# Editing a nanobody against a STAS domain protein

The target is a STAS domain-containing protein from Candidatus Muproteobacteria, and the sequence used may be one domain of it. The site is a helical surface where alanines and larger hydrophobic residues lie among polar side chains.

Target sequence: MDSVRAKRRAGETKLVLDSVLDVSRAQALYRTLDQALGQSAPIVMDGSRVERVDTAAVQMLAAFGRAAHERGLKLKWQAPSAALRQAVDLLGLGAMCGFEA

Starting nanobody: DVQLVESGGGLVQPGGSLRLSCAASGDIFDIFFMGWYRQAPGKQRELVATILKNGIILYADSVKGRFTISRDNAKNTVYLQMNSLRPEDTAVYYCNALVLSRSGKPGNYWGQGTLVTVSS

The two are predicted to dock like this:
Amino acid sequence: MDSVRAKRRAGETKLVLDSVLDVSRAQALYRTLDQALGQSAPIVMDGSRVERVDTAAVQMLAAFGRAAHERGLKLKWQAPSAALRQAVDLLGLGAMCGFEA
Amino acid sequence: DVQLVESGGGLVQPGGSLRLSCAASGDIFDIFFMGWYRQAPGKQRELVATILKNGIILYADSVKGRFTISRDNAKNTVYLQMNSLRPEDTAVYYCNALVLSRSGKPGNYWGQGTLVTVSS
């Protein structure tokens, strides 16, 4: 089962994160984020289903979010779950992930 | 399995410099990222810097412009050059890596830590 699915719509890439983002799914997450960043289209991250996330996944999400920002690529979060927000906050990475209030 | 061994910690005066190294060894097919976290007494562990396989680098805001992460892929080694050190940089610095084993199993590994003390 993939940790993330990508959909394209109206010139944007929507990435839908699965409920579990752990080390066993890290390779698939890395590839999907890297591919989305390389497409240079706006990215919408749907984090609403995330129930469990480990530090490796948070670190990758933060790094790719920062890279998108530095390239001027729009990255928008759609409904990050409480579990995702908590994990990001515990590591001090909230600003780097690009979460919006 | 995989082992991460840090070196380069020590005592340094404010304004000084240190260079940390972390070498990964063991059952390594590929490395997705390597980096550094730090933990001061009574505080939560925080990311300092990480470098991803594709070259993306992330720094904590508190160290941007003062710290530089780099790597030597042939040696599976990551470095942290720490300049303009401040007392608030005092912490145990932990190496961290996400590694893919030769059997294709990913693992998230941590070193034992190296102490950096910034004090006059």

Residues are numbered sequentially along each chain, not by an antibody scheme. All structures are computed, and each edit's effect on binding is judged by a model rather than measured.

At the start, the nanobody's CDR2 lies across target Tyr30 and the stretch from Ala62 to Ala67. CDR1 and the framework meet target Gln59, while CDR3 reaches toward Val23 and Ala26. Each variant is compared with its parent, the best design so far.

## P106V

P106V is predicted to strengthen binding. In CDR3, Pro106 rests against target Val23 and Ser24, whereas valine only grazes Val23 and Ala26, so the contacts do not explain the gain. Removing proline's backbone constraint may let the loop settle more comfortably. This variant becomes the parent.

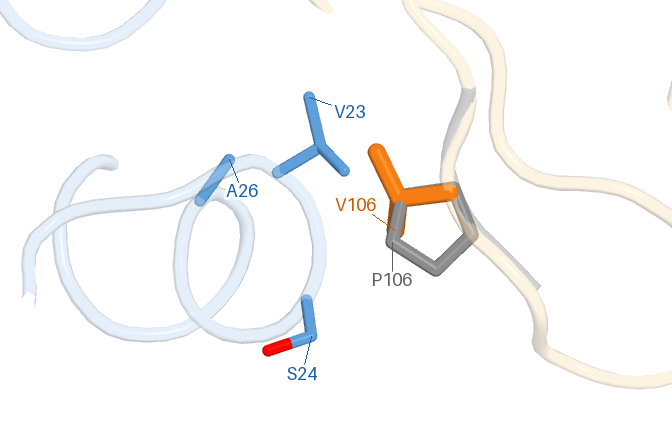
P106V beside target Val23, Ser24 and Ala26, with the old side chain gray, the new one orange and target residues blue. In every panel, a dashed line is a polar contact in that particular model; the discussion ignores those that don't recur across predictions.

## T50S

With T50S, predicted binding is weaker. Thr50 in CDR2 both hydrogen-bonds to target Gln59 and packs against it, but serine keeps no stable contact. The nanobody's Asn96 picks up a bond to Gln59, evidently without making up the loss. Threonine's methyl group probably adds packing and holds the hydroxyl in position. Thr50 stays.

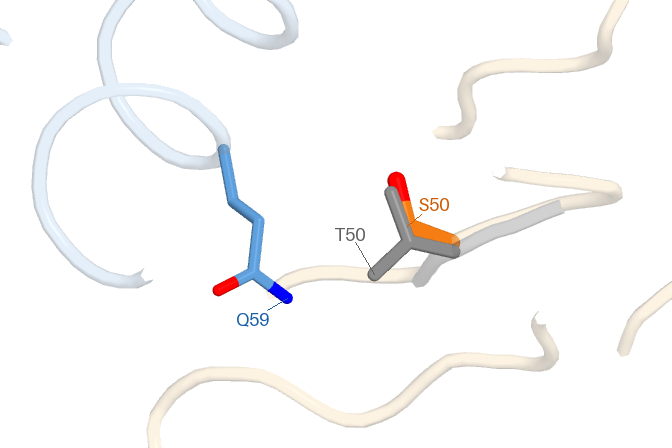
T50S near target Gln59.

## I56K/V106D

I56K/V106D ranks far worse, and the model cannot place the nanobody reliably. In the parent, Ile56 of CDR2 covers target Ala63, Phe64 and Ala67, and Val106 sits near Val23 and Ala26. Both edits bring charge to nonpolar surfaces, where shedding water is likely to be costly. Their effects cannot be separated, and neither is kept.

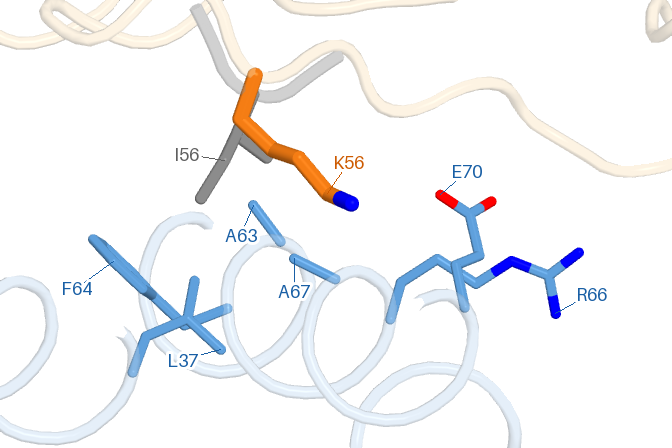
I56K, laid onto the parent's pose, with target Leu37, Ala63, Phe64, Arg66, Ala67 and Glu70.

## L58F/V106R

Predicted binding is much weaker for L58F/V106R, again with no dependable pose. Leu58 in CDR2 normally fits against target Ala62, Ala63, Arg66 and Met96. A rigid ring might crowd that spot, and arginine at 106 might be a poor partner for target Val23, but either edit could be responsible. The parent is unchanged.

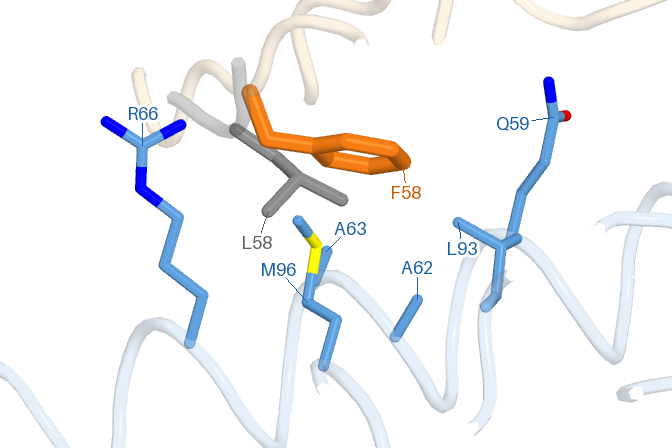
L58F among target Gln59, Ala62, Ala63, Arg66, Leu93 and Met96.

## L58Y

L58Y also ranks far worse and leaves the binding pose uncertain. Here the aromatic substitution acts alone, which suggests that the space between target Ala62, Ala63, Arg66 and Met96 suits leucine's shape much better than a bulky ring. Leu58 is retained.

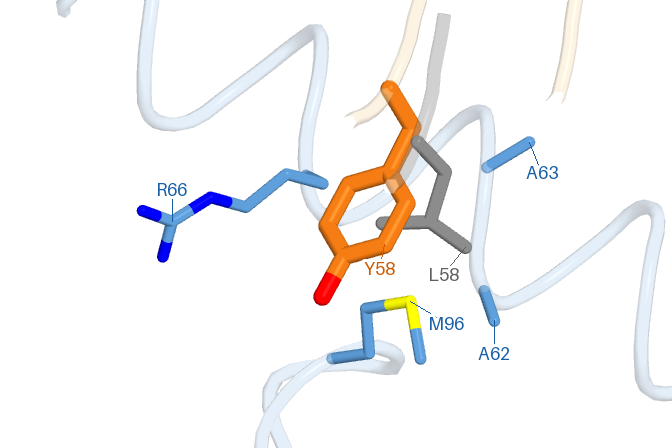
L58Y with target Ala62, Ala63, Arg66 and Met96.

## L52I/L100R

The pair L52I/L100R is predicted to weaken binding. Leu52 in CDR2 touches target Tyr30, Ala63 and Phe64, and isoleucine gives up Phe64. In CDR3, Leu100 only brushes target Gln27, while arginine packs against it and forms a hydrogen bond. The nanobody's Leu47 also loses target Leu93. The lost hydrophobic packing may outweigh the new polar contact, and the pair is dropped.

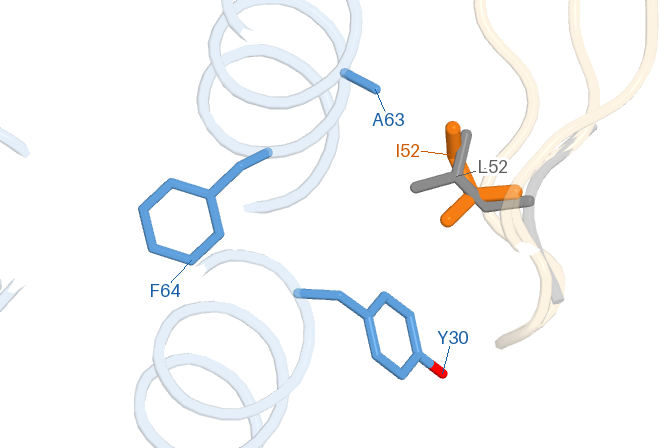
L52I, from the L52I/L100R variant, with target Tyr30, Ala63 and Phe64.

## L52I

On its own, L52I makes predicted binding much weaker. Isoleucine again keeps target Tyr30 and Ala63 but misses Phe64, perhaps because branching nearer the backbone puts its bulk in the wrong place. The milder loss in the preceding variant suggests that Arg100 partly compensates there. Leu52 stays.

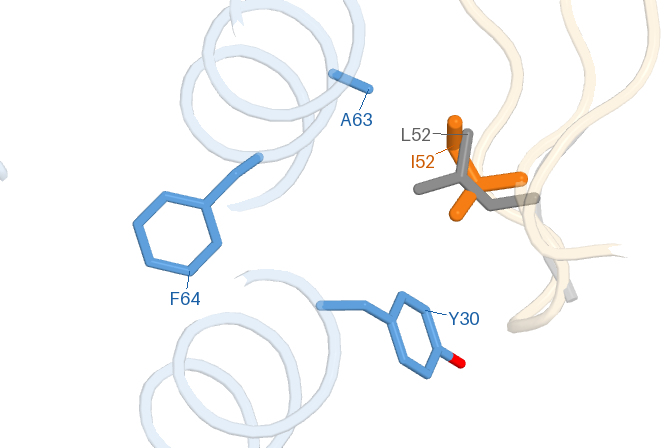
L52I alone, with target Tyr30, Ala63 and Phe64.

## L100S/V106M

L100S/V106M ranks better. Ser100 lets go of leucine's marginal contact with target Gln27, while Met106 packs against Val23 and Gln27, where valine made only glancing contacts. Nearby, the nanobody's Leu98 trades target Ala56 for Ala26. Methionine's long, flexible side chain plausibly closes a gap at this edge of the site, though neither edit is tested alone. Both carry forward in the new parent.

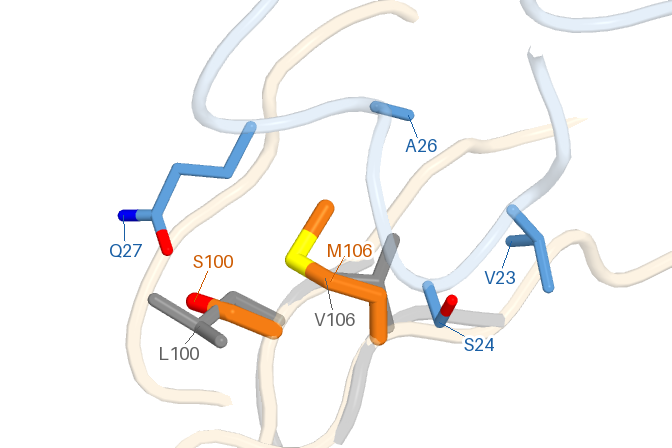
V106M and L100S near target Val23, Ser24, Ala26 and Gln27.

## N54K

N54K is predicted to weaken binding greatly. Asn54 in CDR2 packs against target Tyr30, makes a backbone hydrogen bond to it, and also hydrogen-bonds to Asp34. Lysine forms a salt bridge with Asp34 but loses Tyr30, as does the nanobody's Leu52. The charge pair seems a poor exchange for a loop seated closely on the tyrosine. Asn54 is retained.

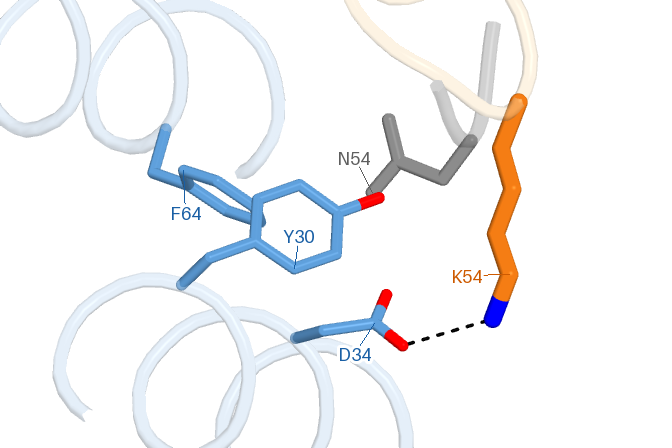
N54K with target Tyr30, Asp34 and Phe64.

## L52F/M106P

L52F/M106P ranks far below the parent. Phe52 keeps target Ala63 but turns from Tyr30 and Phe64 toward Gln59 and Met60, and the nanobody's Lys53 and Asn54 also stop packing against Tyr30. Pro106 holds target Val23 without reaching Gln27. The ring appears to unsettle CDR2, although the return to proline may contribute too. Neither edit is kept.

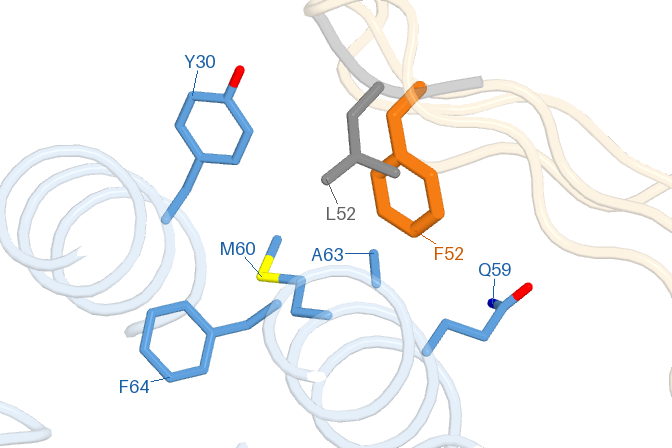
L52F among target Tyr30, Gln59, Met60, Ala63 and Phe64.

## G107T

G107T leaves predicted binding about the same. This CDR3 position only skims target Val23, whether it holds glycine or threonine. Small additions elsewhere, including nanobody Tyr37 against target Thr55, bring no net gain. The position seems peripheral enough to accept a small side chain, and the parent keeps Gly107.

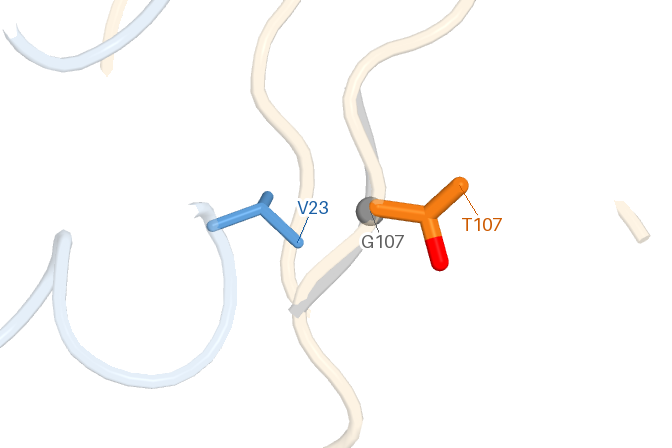
G107T beside target Val23.

## N96G

Predicted binding is weaker with N96G. Asn96, at the base of CDR3, only lightly touches target Gln59, and glycine has no lasting contact. The nanobody's Leu98 meanwhile loses target Met60 and gains Ala56. Asparagine may matter more for supporting the loop than for its own contact, with glycine allowing extra movement. Asn96 stays.

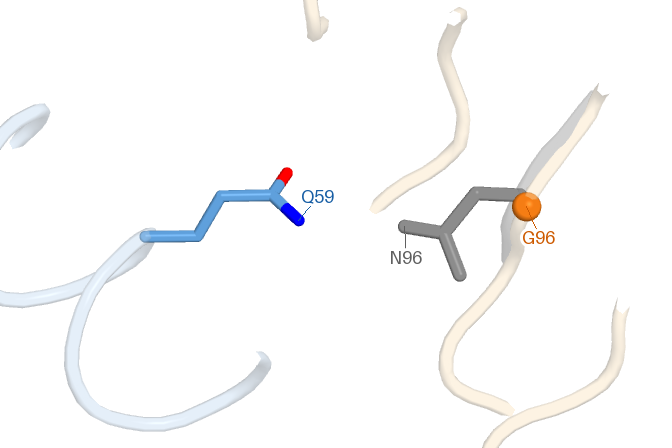
N96G near target Gln59.

## N54H/L98E

N54H/L98E ranks far worse, with no trustworthy model of the complex. Histidine replaces the asparagine that links target Tyr30 and Asp34, and glutamate replaces a CDR3 leucine lying against target Ala26 and Met60. A ring may fit poorly at the first position and a charge at the second, but the variant cannot distinguish them. Both are discarded.

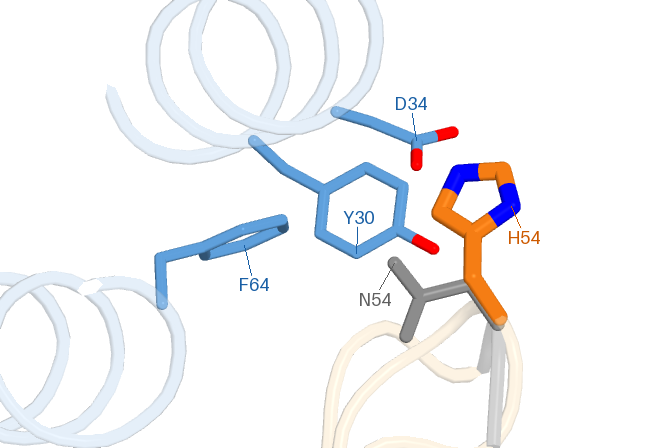
N54H, laid onto the parent's pose, with target Tyr30, Asp34 and Phe64.

## L58I

L58I is predicted to weaken binding. Isoleucine preserves target Ala63, Arg66 and Met96 but loses Ala62. Neighboring contacts loosen too, as the nanobody's Leu52 leaves Tyr30 and its Ile56 leaves Ala63. A new salt bridge from framework Asp61 to target Arg66 does not rescue the variant. Since the two side chains are equal in size, shape is the likely difference. Leu58 remains.

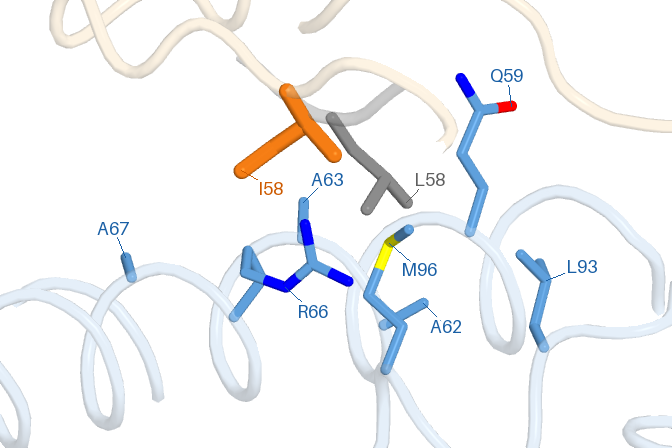
L58I among target Gln59, Ala62, Ala63, Arg66, Ala67, Leu93 and Met96.

## L58T

With L58T, predicted binding is much weaker. The shorter, more polar threonine touches target Arg66 and Met96 but neither Ala62 nor Ala63. The nanobody's Thr50 also loses its hydrogen bond to target Gln59, although Asn96 gains one. Underfilling this spot appears to disturb the adjacent polar contact, and the edit is dropped.

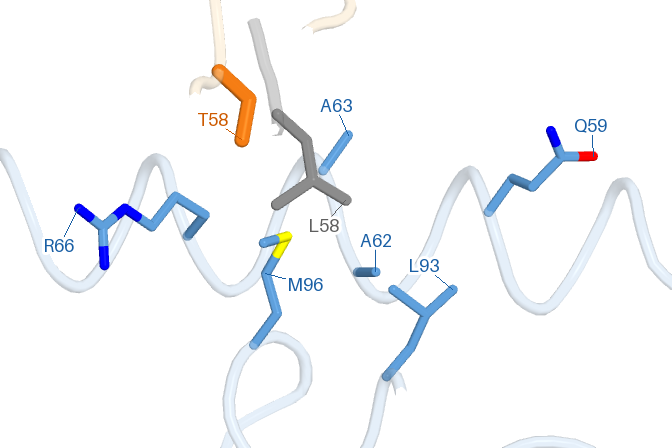
L58T among target Gln59, Ala62, Ala63, Arg66, Leu93 and Met96.

## F33Y

F33Y ranks about level with the parent. In CDR1, either ring packs against target Ala56, Gln59 and Met60, and tyrosine's hydroxyl adds no hydrogen bond to the target. The shared ring probably does the work, with the hydroxyl simply tolerated. Phe33 is carried on.

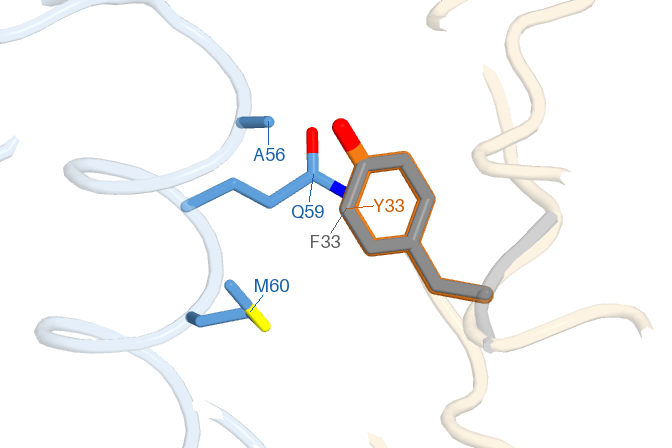
F33Y with target Ala56, Gln59 and Met60.

## F33N/M106S

F33N/M106S is predicted to weaken binding sharply. Asn33 hydrogen-bonds to target Gln59 but gives up the ring's packing on Ala56, Gln59 and Met60. Ser106 keeps target Val23 and loses Gln27, and the nanobody's Leu98 slips off Met60. Both edits trade a large nonpolar side chain for a small polar one, so lost surface coverage is a plausible shared cause. The parent stands.

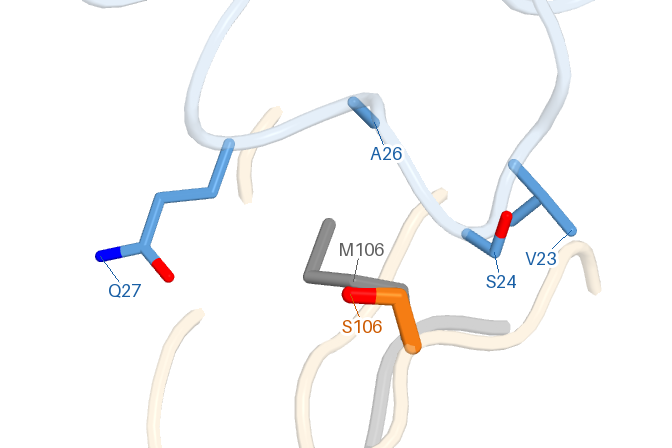
M106S near target Val23, Ser24, Ala26 and Gln27.

## L58N

L58N ranks far worse. Asparagine reaches target Ala63 and Arg66 but loses Ala62 and Met96, and the bond from nanobody Thr50 to target Gln59 disappears again. Framework Asp61 and Lys64 form salt bridges with target Arg66 and Glu70, respectively, without offsetting the loss. Although asparagine branches like leucine, its amide probably suits this largely nonpolar spot poorly. Leu58 is kept.

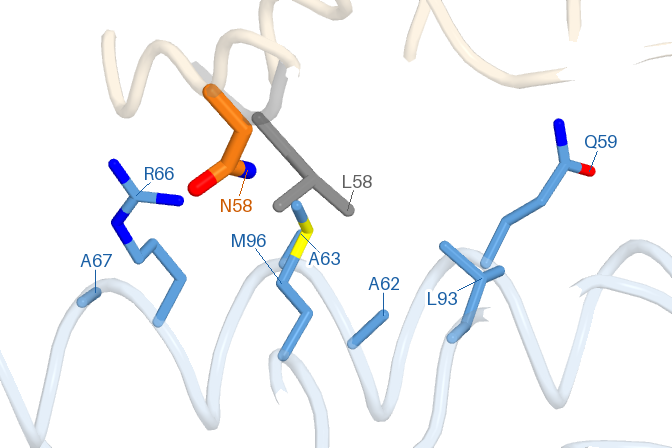
L58N among target Gln59, Ala62, Ala63, Arg66, Ala67, Leu93 and Met96.

## N54R/G107T

Predicted binding is much weaker for N54R/G107T. Like lysine, Arg54 makes a salt bridge with target Asp34 and loses Tyr30. The nanobody's Leu52 also leaves Tyr30, and both Leu52 and Ile56 lose target Phe64. Thr107 makes no persistent contact. Because G107T alone changes little, arginine is the likely cause. Neither edit is adopted.

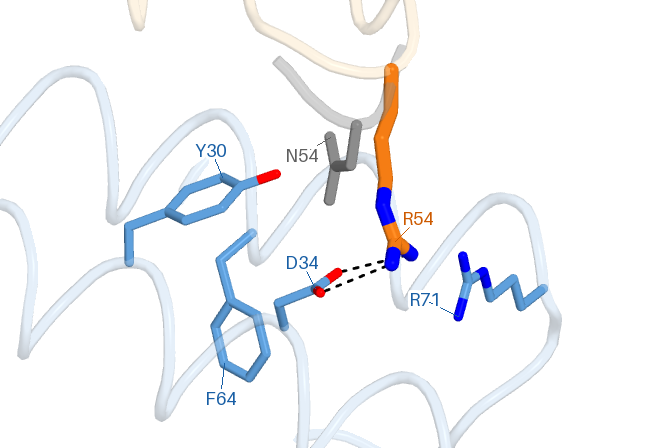
N54R with target Tyr30, Asp34, Phe64 and Arg71.

## The best design and what the target asks for

The best design is the L100S/V106M variant, which differs from the start by L100S/P106M. It ranks better than the starting nanobody, and its interface is modelled with confidence.

Final nanobody: DVQLVESGGGLVQPGGSLRLSCAASGDIFDIFFMGWYRQAPGKQRELVATILKNGIILYADSVKGRFTISRDNAKNTVYLQMNSLRPEDTAVYYCNALVSSRSGKMGNYWGQGTLVTVSS

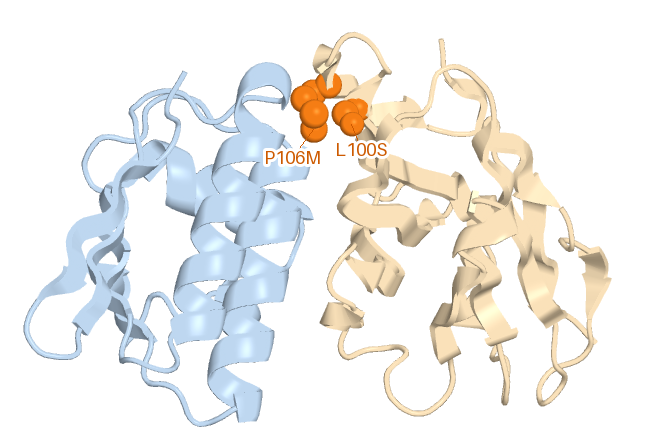
The final complex, with the target pale blue, the nanobody pale orange and side chains that differ from the start as orange spheres.

The predictions favor a closely fitted CDR2. They prefer leucine at 52, against target Tyr30, Ala63 and Phe64, and leucine at 58, against target Ala62, Ala63, Arg66 and Met96. Even isoleucine ranks worse at both. Compact polar residues complete the fit: Thr50 for target Gln59, and Asn54 for target Tyr30 and Asp34.

Around this core, the model accepts phenylalanine or tyrosine at 33, over target Ala56, Gln59 and Met60, and prefers asparagine to glycine at 96. Nanobody Ile56 and Leu98 cover nonpolar patches and are best left hydrophobic, though each is changed only in a pair. The predicted gains come from the CDR3 edge near target Val23 and Gln27, where valine improves on proline at 106, and methionine together with Ser100 improves on that.

The predictions argue against aromatic or small polar residues at 58, long basic residues at 54 and, less certainly, charges facing the hydrophobic patches. Every variant here that gains a salt bridge also loses packing and ranks worse, so the model favors preserving the fit around target Tyr30, Gln59 and Ala62 to Phe64 over adding charge pairs.